# Mutating a minibinder against a plant eL20 domain protein

The target was the large ribosomal subunit protein eL20 domain-containing protein from Viridiplantae.

Target sequence: MVTFRFHQYQVVGRALPTESDDHPKIYRMKLWATNEVRAKSKFWYFLRKLKKVKKSNGQILAINEIYEKNPTTIKNFGIWLRYQSRTGYHNMYKEYRDTTLNGAVEQMYTEMASRHRVRFPCIQIIKTATIPKALQEGNHQAVP

Starting binder sequence: DEEFEKDVKELFEEMDEHGISEDDKEWLRSMIKKLKLLGDSDEEIIITAMQTVDMMIEEKEQQ

Folding the sequences together gives this model.
Amino acid sequence: MVTFRFHQYQVVGRALPTESDDHPKIYRMKLWATNEVRAKSKFWYFLRKLKKVKKSNGQILAINEIYEKNPTTIKNFGIWLRYQSRTGYHNMYKEYRDTTLNGAVEQMYTEMASRHRVRFPCIQIIKTATIPKALQEGNHQAVP
Amino acid sequence: DEEFEKDVKELFEEMDEHGISEDDKEWLRSMIKKLKLLGDSDEEIIITAMQTVDMMIEEKEQQ
């Protein structure tokens, strides 16, 4: 049984206040990580890389794991992923219909294992999104 | 908006410096375009793009 090991976090933080900037800008990111520690690490890494925080010193204001709030409605989820195969690295975008994001991710792992013979440690989730009807790419995995 | 375009330009220059394939570049362009249509903020898009580029570069350096 494939267990869900990646969680989506919303991380909120800022640089430490200084005399020249006593109200630094608050940043918010949605990040996929295996735990809160890795989510915080990604948060600071990207802020430093974007030159939004010049030093590693900052404060986390909030961190929460994101869960689906309306599990009774069927949604279309898009998943951007990059995976390693025996022949190299590949990009893939797939859409899955499900009531929850976690359910869509489980469908993705099942499909990758069965059709592409790619195990979950070889898969990196880049981004997920709920896809509105107008922007759906004709994914035919929906239940008839 | 100008900051977003500058950030994207820098990412593609970084990919060029590391010899990232045109296929990977076109994939990234396609993803950015779709995320804009979905209404993601410029900050969310650039973070997603940076994450993708970091993966590509790390993989290239391991080859």
């Amino acid at each position: 049984m494939v267990t869900f090991r990646f969680h989506q976090y919303q991380v909120v933080g800022r640089a430490l206040p200084t005399e020249s900037d006593d109200h630094p800008k608050i940043y918010r990111m949605k990040l996929w990580a295996t735990n809160e520690v890795r989510a915080k690490s990604k948060f600071w890494y990207f802020l430093r890389k974007l030159k939004k925080v010049k030093k590693s010193n900052g404060q986390i204001l909030a961190i929460n794991e994101i869960y689906e709030k309306n599990p009774t409605t069927i949604k279309n989820f898009g998943i951007w992923l990059r995976y390693q195969s025996r022949t190299g690295y590949h990009n893939m975008y797939k859409e899955y219909r499900d009531t929850t994001l976690n359910g869509a991710v489980e469908q993705m792992y099942t499909e990758m294992a069965s059709r592409h013979r790619v195990r979950f440690p070889c898969i990196q989730i880049i981004k997920t999104a709920t896809i509105p009807k107008a922007l759906q790419e004709g994914n035919h995995q929906a239940v008839p | 908006d100008e900051e977003f375009e500058k950030d994207v330009k820098e990412l593609f220059e970084e990919m060029d410096e590391h010899g990232i394939s045109e296929d990977d570049k076109e994939w990234l362009r396609s993803m950015i375009k779709k995320l804009k249509l979905l209404g993601d903020s410029d900050e969310e898009i650039i973070i997603t793009a940076m994450q993708t580029v970091d993966m590509m570069i790390e993989e290239k350096e391991q080859q």

All structures and binding outcomes described here were computed rather than measured.

## The binder's ends and the face toward target Y45 and F46

The first mutant, E61->K, was predicted to leave binding about the same as in the starting design, which served as the reference until a mutant bettered it. Neither side chain at this position, late in binder helix 3, kept steady contact with the target, which probably explained the indifference to charge.

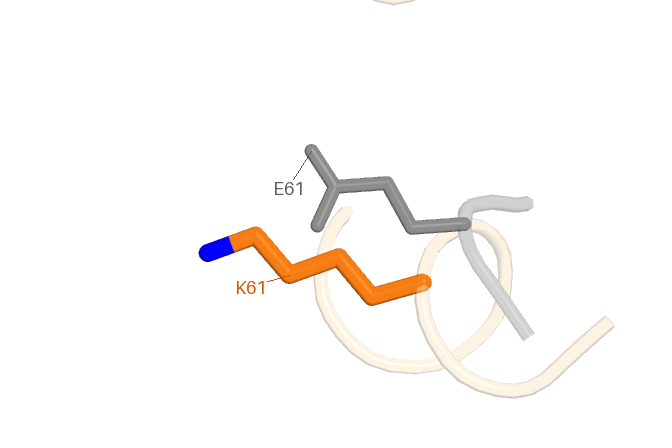
E61->K is shown with the old side chain in gray and the new one in orange; target residues, blue in close-ups, are too distant to be drawn here. Dashes in these pictures mark polar contacts in a single prediction; the text counts only contacts that most of the models share.

With E3->D, in helix 1, predicted affinity hardly moved. The shorter acid lost the salt bridge to target K52, suggesting that this pairing contributed little. The mutation was not kept.

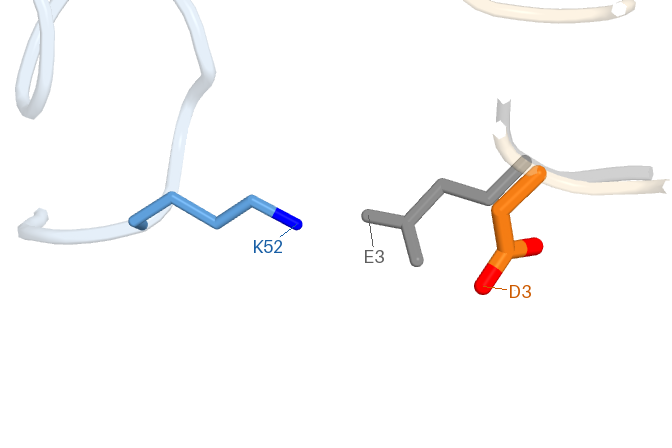
E3->D is shown beside target K52.

The combination of E14->S, L35->E, I46->V and D54->E was expected to have little effect on affinity and was set aside. Binder residue 35 gave up packing against target W80 but formed a salt bridge to target K127, and V46 settled against target L50. Binder E54 only grazed target Y45 and lacked the aspartate's salt bridge to target K49, while S14 made no lasting contact. Gains and losses may have cancelled.

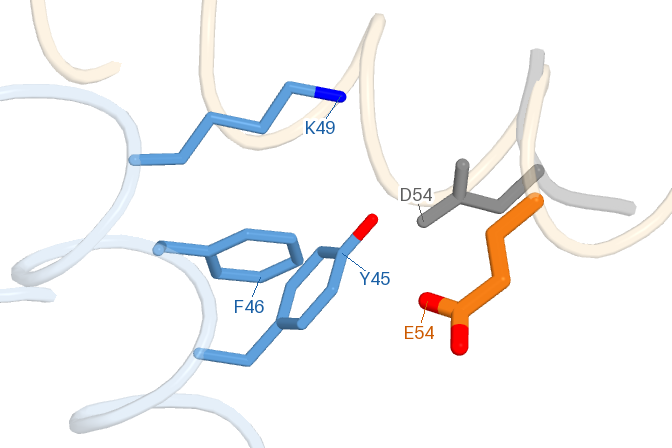
D54->E is shown with target Y45, F46 and K49.

Predicted binding was also essentially unchanged by D7->K, E14->R, Q51->E and Q63->I, so the starting design remained the reference. Binder positions 7, 14 and 63 lost only glancing contacts. E51 still lay against target F46 and added a salt bridge to target K42, while the bridges from binder E3 to target K52 and from binder D54 to target K49 disappeared.

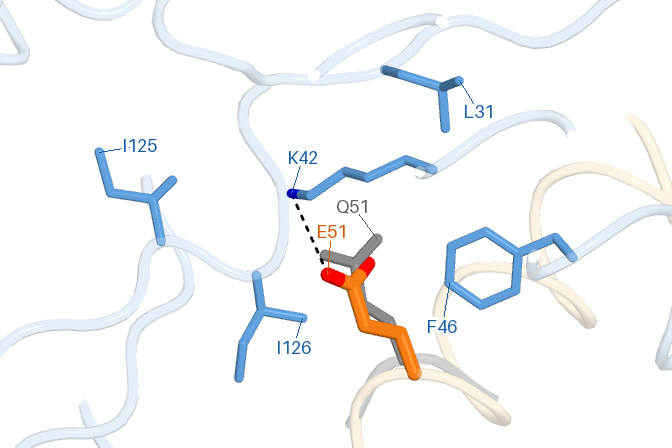
Q51->E is shown among target L31, K42, F46 and I126.

A helix 3 mutant carrying I47->L, M50->L, Q51->M and E58->K was predicted to improve binding and became the reference. The leucines kept their predecessors' partners: target M29 and F46 for binder L47, and target F46, K49 and L50 for binder L50. M51 replaced a polar amide with a nonpolar chain against the ring of target F46. Binder K58 gained a hydrogen bond to target Y45, and binder D54 now also touched target F46. A better hydrophobic fit around that ring was a plausible cause, although this mutant could not apportion the credit.

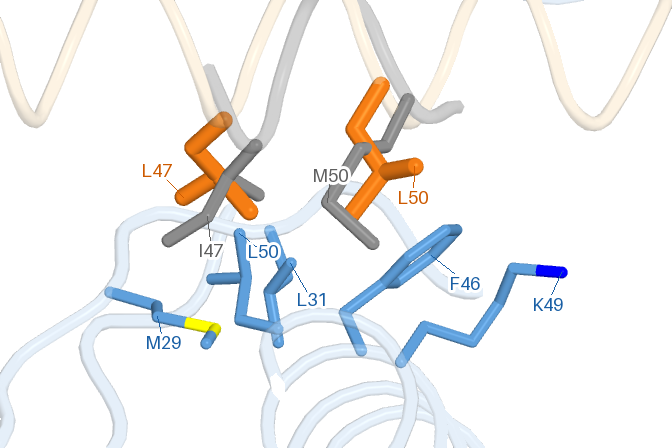
M50->L and I47->L are shown with target M29, L31, F46, K49 and L50.

On this background, D54->Y was predicted to impair binding and was dropped. The aspartate had hydrogen-bonded to target Y45, rested against Y45 and F46, and paired with target K49; tyrosine retained only the packing against Y45. Earlier mutants had lost the K49 bridge without a net penalty, so a poor fit of the bulky ring may have mattered along with the missing polar contacts.

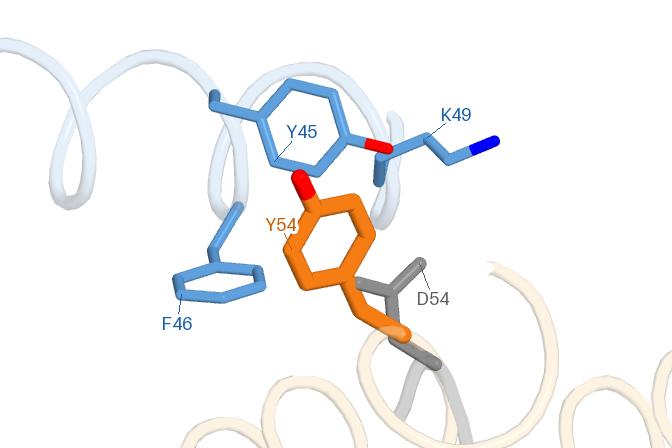
D54->Y is shown next to target Y45, F46 and K49.

## The surface around target W80 and K127

Together, M31->I, L35->Y, E43->S and T52->M left predicted affinity about level and were not adopted. In helix 2, I31 held target W80 but lost target I126, Y35 found no stable partner, and binder K34 lost packing against target W80 and Y93 and its bridge to E95. In helix 3, S43 traded a salt bridge to target K25 for contact with target Y27 and the R28 backbone, while M52 merely skimmed the surface. New contacts from binder D7, E44 and I46 may have helped offset the losses.

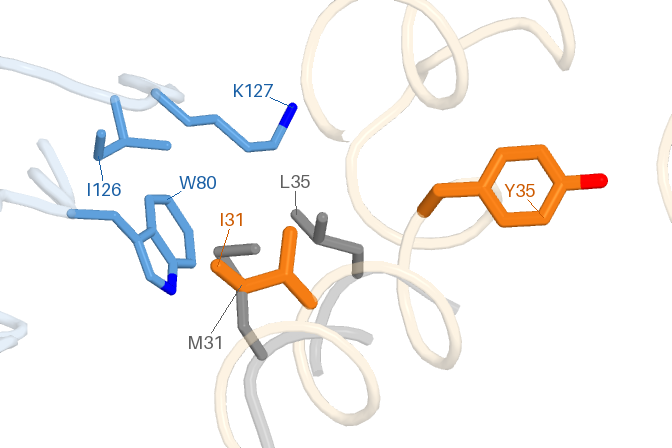
M31->I and L35->Y are shown with target W80, I126 and K127.

T48->S alone made no appreciable difference to predicted binding, and the reference stood. Removing the methyl group loosened this helix 3 residue's packing against target K127. Meanwhile, binder T52 came against target I126 and binder K34 paired with target E137, possibly in compensation.

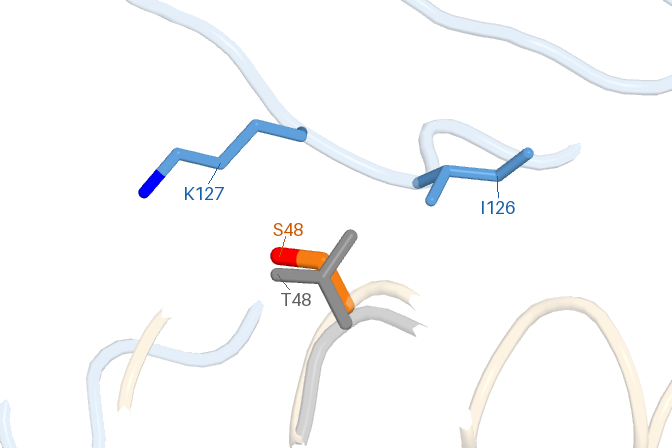
T48->S is shown near target I126 and K127.

For the mutant with K34->H, L38->A, E43->D and E59->D, predicted affinity decreased, and none was retained. Histidine stayed against target W80 but lost the lysine's hydrogen bond to target Y93 and salt bridge to E95. Alanine no longer reached the nonpolar patch of target I131, P132 and L135. Both shortened acids kept their salt bridges, to target K25 and R82 respectively, which made the helix 2 mutations at 34 and 38 the likelier causes.

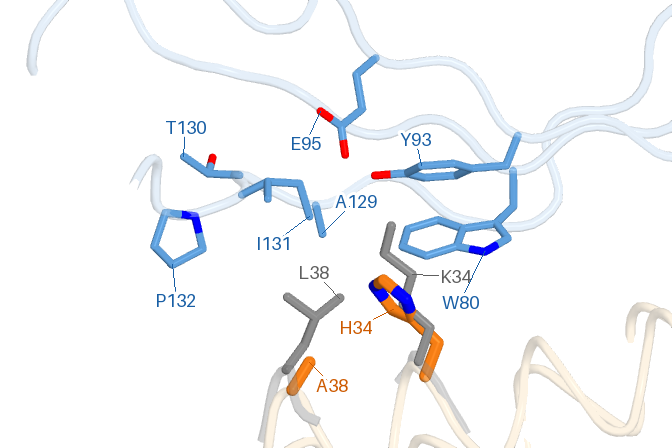
K34->H and L38->A are shown with target W80, Y93, E95, I131 and P132.

D40->E, T48->S, M55->L and I57->V were jointly expected to enhance affinity, and this mutant became the reference. In the loop before helix 3, the longer E40 kept the salt bridge to target K127 and also lay against it, while binder E44 gained a bridge to the same lysine. L55 held target R82 and Q124 but released I126, and V57 stayed clear of the target. The shifts seen with T48->S alone recurred. Since that mutation had been neutral, the gain probably needed the others, perhaps through better pairing of acids with target K127.

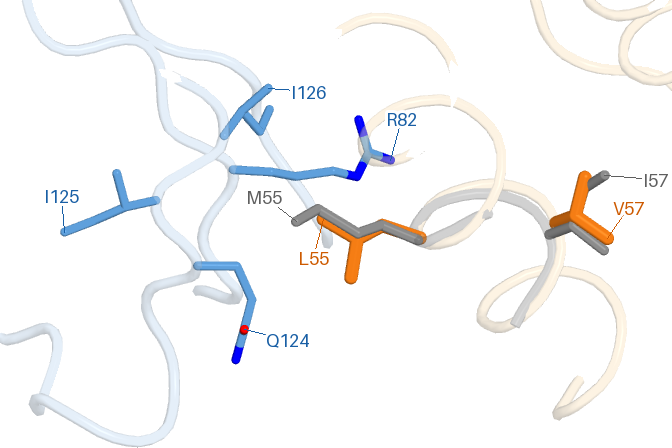
M55->L and I57->V are shown with target R82, Q124, I125 and I126.

## Between target F46 and I126

M51->Q, which restored the starting residue, was predicted to diminish binding and was discarded. Methionine had spanned target F46 and I126 from the middle of helix 3, whereas glutamine touched only F46. This isolated change suggested that the site preferred a nonpolar side chain, consistent with the earlier glutamate mutant doing no better than glutamine.

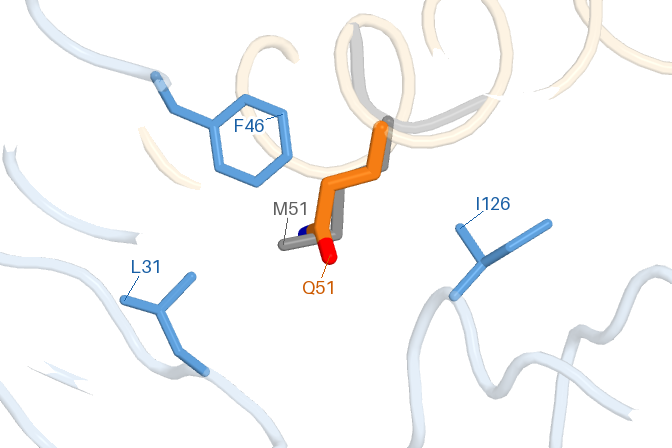
M51->Q is shown with target L31, F46 and I126.

M51->I was predicted to boost binding and was carried forward as the reference. Isoleucine touched the same target residues as methionine, F46 and I126, and binder S48 now rested against target K127. The contacts alone said little about the gain. A branched, less flexible side chain may have filled the space more snugly while giving up less freedom on binding.

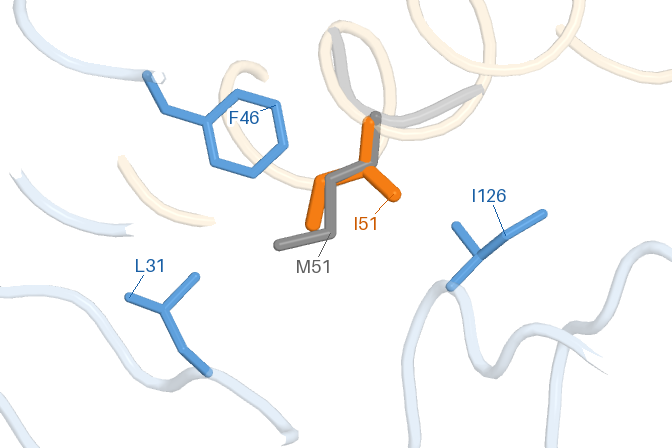
M51->I is shown with target L31, F46 and I126.

## The flanks at target R82 and Y93

Combining M31->H, T52->F, K58->M and E59->F was expected to reduce affinity sharply, so the reference was kept. H31 hydrogen-bonded to target W80 and touched K127, but put a polar ring where methionine had reached target I126. The larger F52 added contact with target N91. M58 lost the hydrogen bond to target Y45, and F59 stayed against target Y89 but lost the salt bridge to R82. Binder W27, K34 and M56 also shed packing, pointing to a broad disturbance that could not be assigned to one mutation.

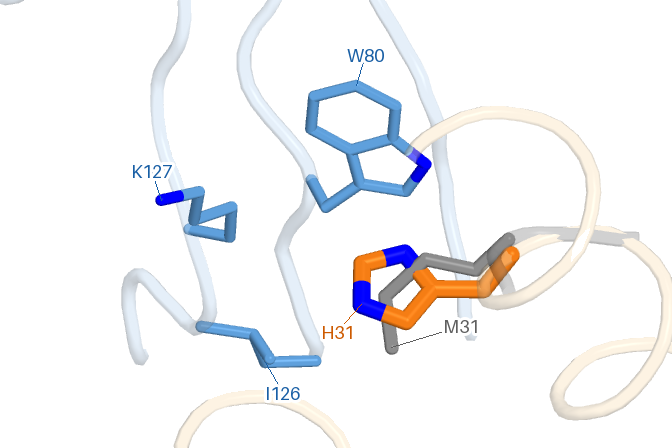
M31->H is shown with target W80, I126 and K127.

After K34->R, predicted affinity was much the same, and lysine stayed in the reference. Arginine preserved the packing against target W80 and Y93, the hydrogen bond to Y93 and the bridge to E95. It exchanged the bridge to target E137 for a hydrogen bond to the target L135 backbone. Either long, positive side chain seemed to suit this mixture of aromatic and acidic neighbors.

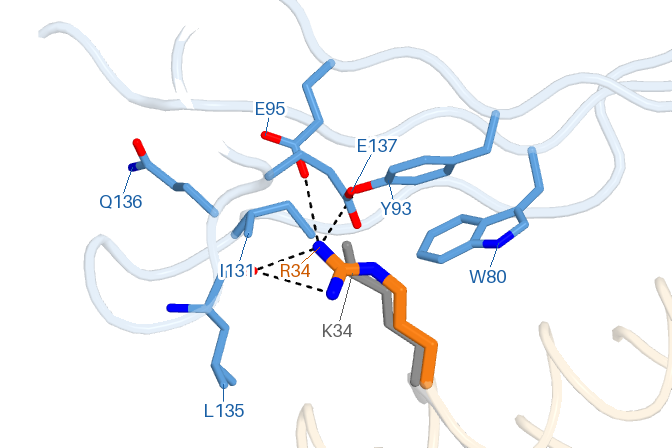
K34->R is shown among target W80, Y93, E95, L135 and E137.

The mutant bearing E3->W, E44->R, M56->Q and E59->F was predicted to impair binding severely and was rejected. It could not be placed reliably on the target, so its contacts were unknown. In the reference, binder E3 had paired with target K52, E44 had engaged target K30 and K127, and M56 and E59 had both met target R82. An arginine near those lysines and the removal of an acid beside R82 could each have been unfavorable, but neither was tested alone.

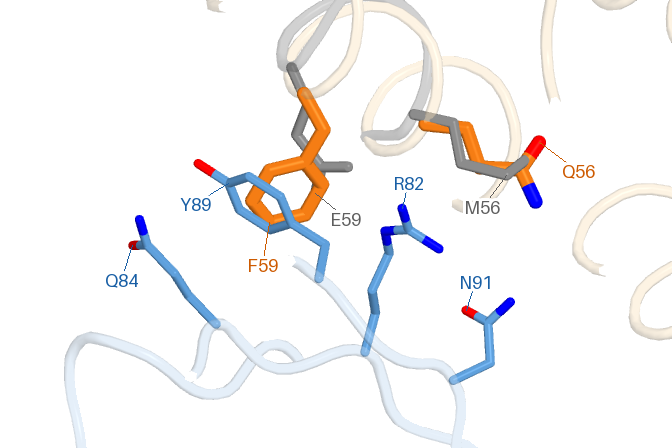
E59->F and M56->Q are shown laid onto the reference pose, with target R82, Q84, Y89 and N91.

## From target L135 across to M29 and F46

With L38->D, E44->D, S48->T and D54->N, predicted affinity decreased, leaving the reference in place. The charged D38 only brushed the nonpolar target residues I131 and L135, and D44 lost its hold on target K30 and its bridge to K127. N54 kept the contacts with target Y45 and F46 but not the salt bridge to K49, while T48 packed much as serine had. As in the alanine mutant, losing binder L38 accompanied a decline, though its share remained uncertain.

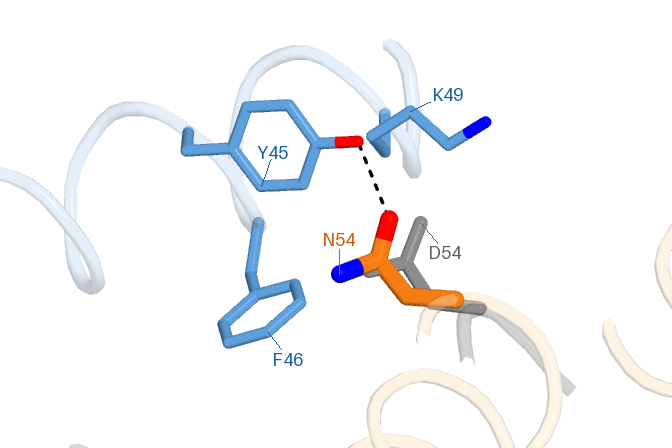
D54->N is shown beside target Y45, F46 and K49.

L47->W was predicted to neither improve nor impair binding appreciably and was not taken up. Tryptophan kept target M29 and F46, lost target L31, reached target Y27, L47 and L50, and hydrogen-bonded to the target R28 backbone. Binder E3 switched lysine partners, and binder E44 lost its bonds to target K30 and K127. The wider footprint may have been offset by these neighboring losses.

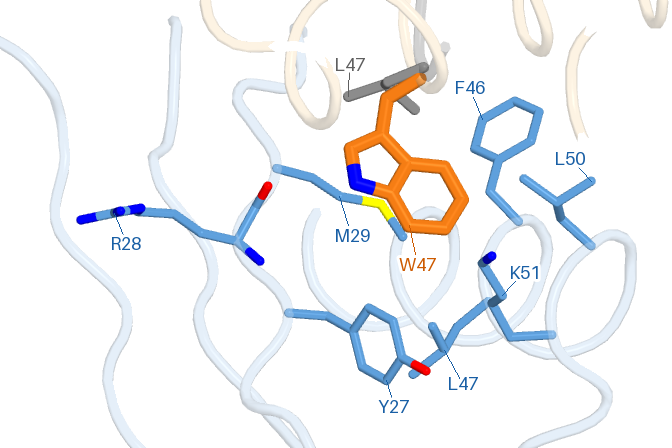
Binder L47->W is shown with target Y27, R28, M29, F46, L47 and L50.

## The whole interface

The best design overall was the reference established by M51->I, with predicted binding far better than that of the starting design. It carried D40->E, I47->L, T48->S, M50->L, Q51->I, M55->L, I57->V and E58->K, and its interface was modelled with confidence.

Final binder sequence: DEEFEKDVKELFEEMDEHGISEDDKEWLRSMIKKLKLLGESDEEIILSALITVDLMVKEKEQQ

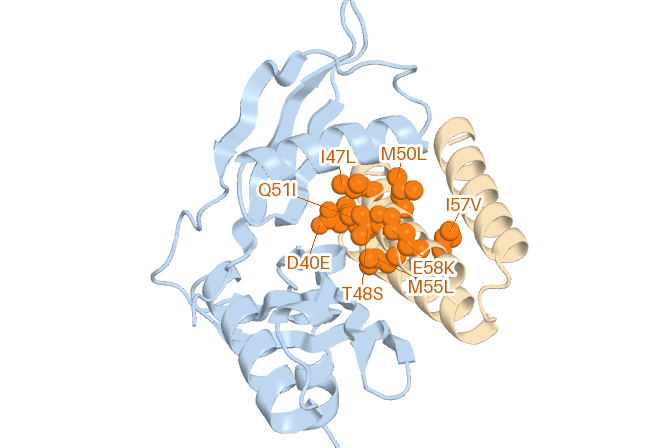
The final complex is shown with the target in pale blue, the binder in pale orange and the side chains that differ from the start as orange spheres.

The predictions favored a nonpolar face on helix 3, with binder L47, L50 and I51 gathered around target F46. The clearest evidence came from position 51, which also reached target I126: isoleucine outperformed methionine, and methionine outperformed glutamine. On helix 2, binder W27, M31 and L35 covered target W80, although W27 was never varied and positions 31 and 35 tolerated some changes. The better designs also kept leucine at 38 for target I131, P132 and L135, and a long positive side chain at 34 for target Y93 and E95.

Around this core, the favored design matched the target's positive residues with acids: binder E40 and E44 at target K127, D54 at target K49, and D24 and E59 at target R82. Binder K58 added a hydrogen bond to target Y45. Single mutations argued against glutamine at 51 and tyrosine at 54, and showed no predicted benefit from extra bulk at 47. Combined mutants suggested, less firmly, avoiding a small or charged residue at 38, histidine at 31 or 34, a positive charge at 44, and phenylalanine at 59, which appeared in both large predicted losses.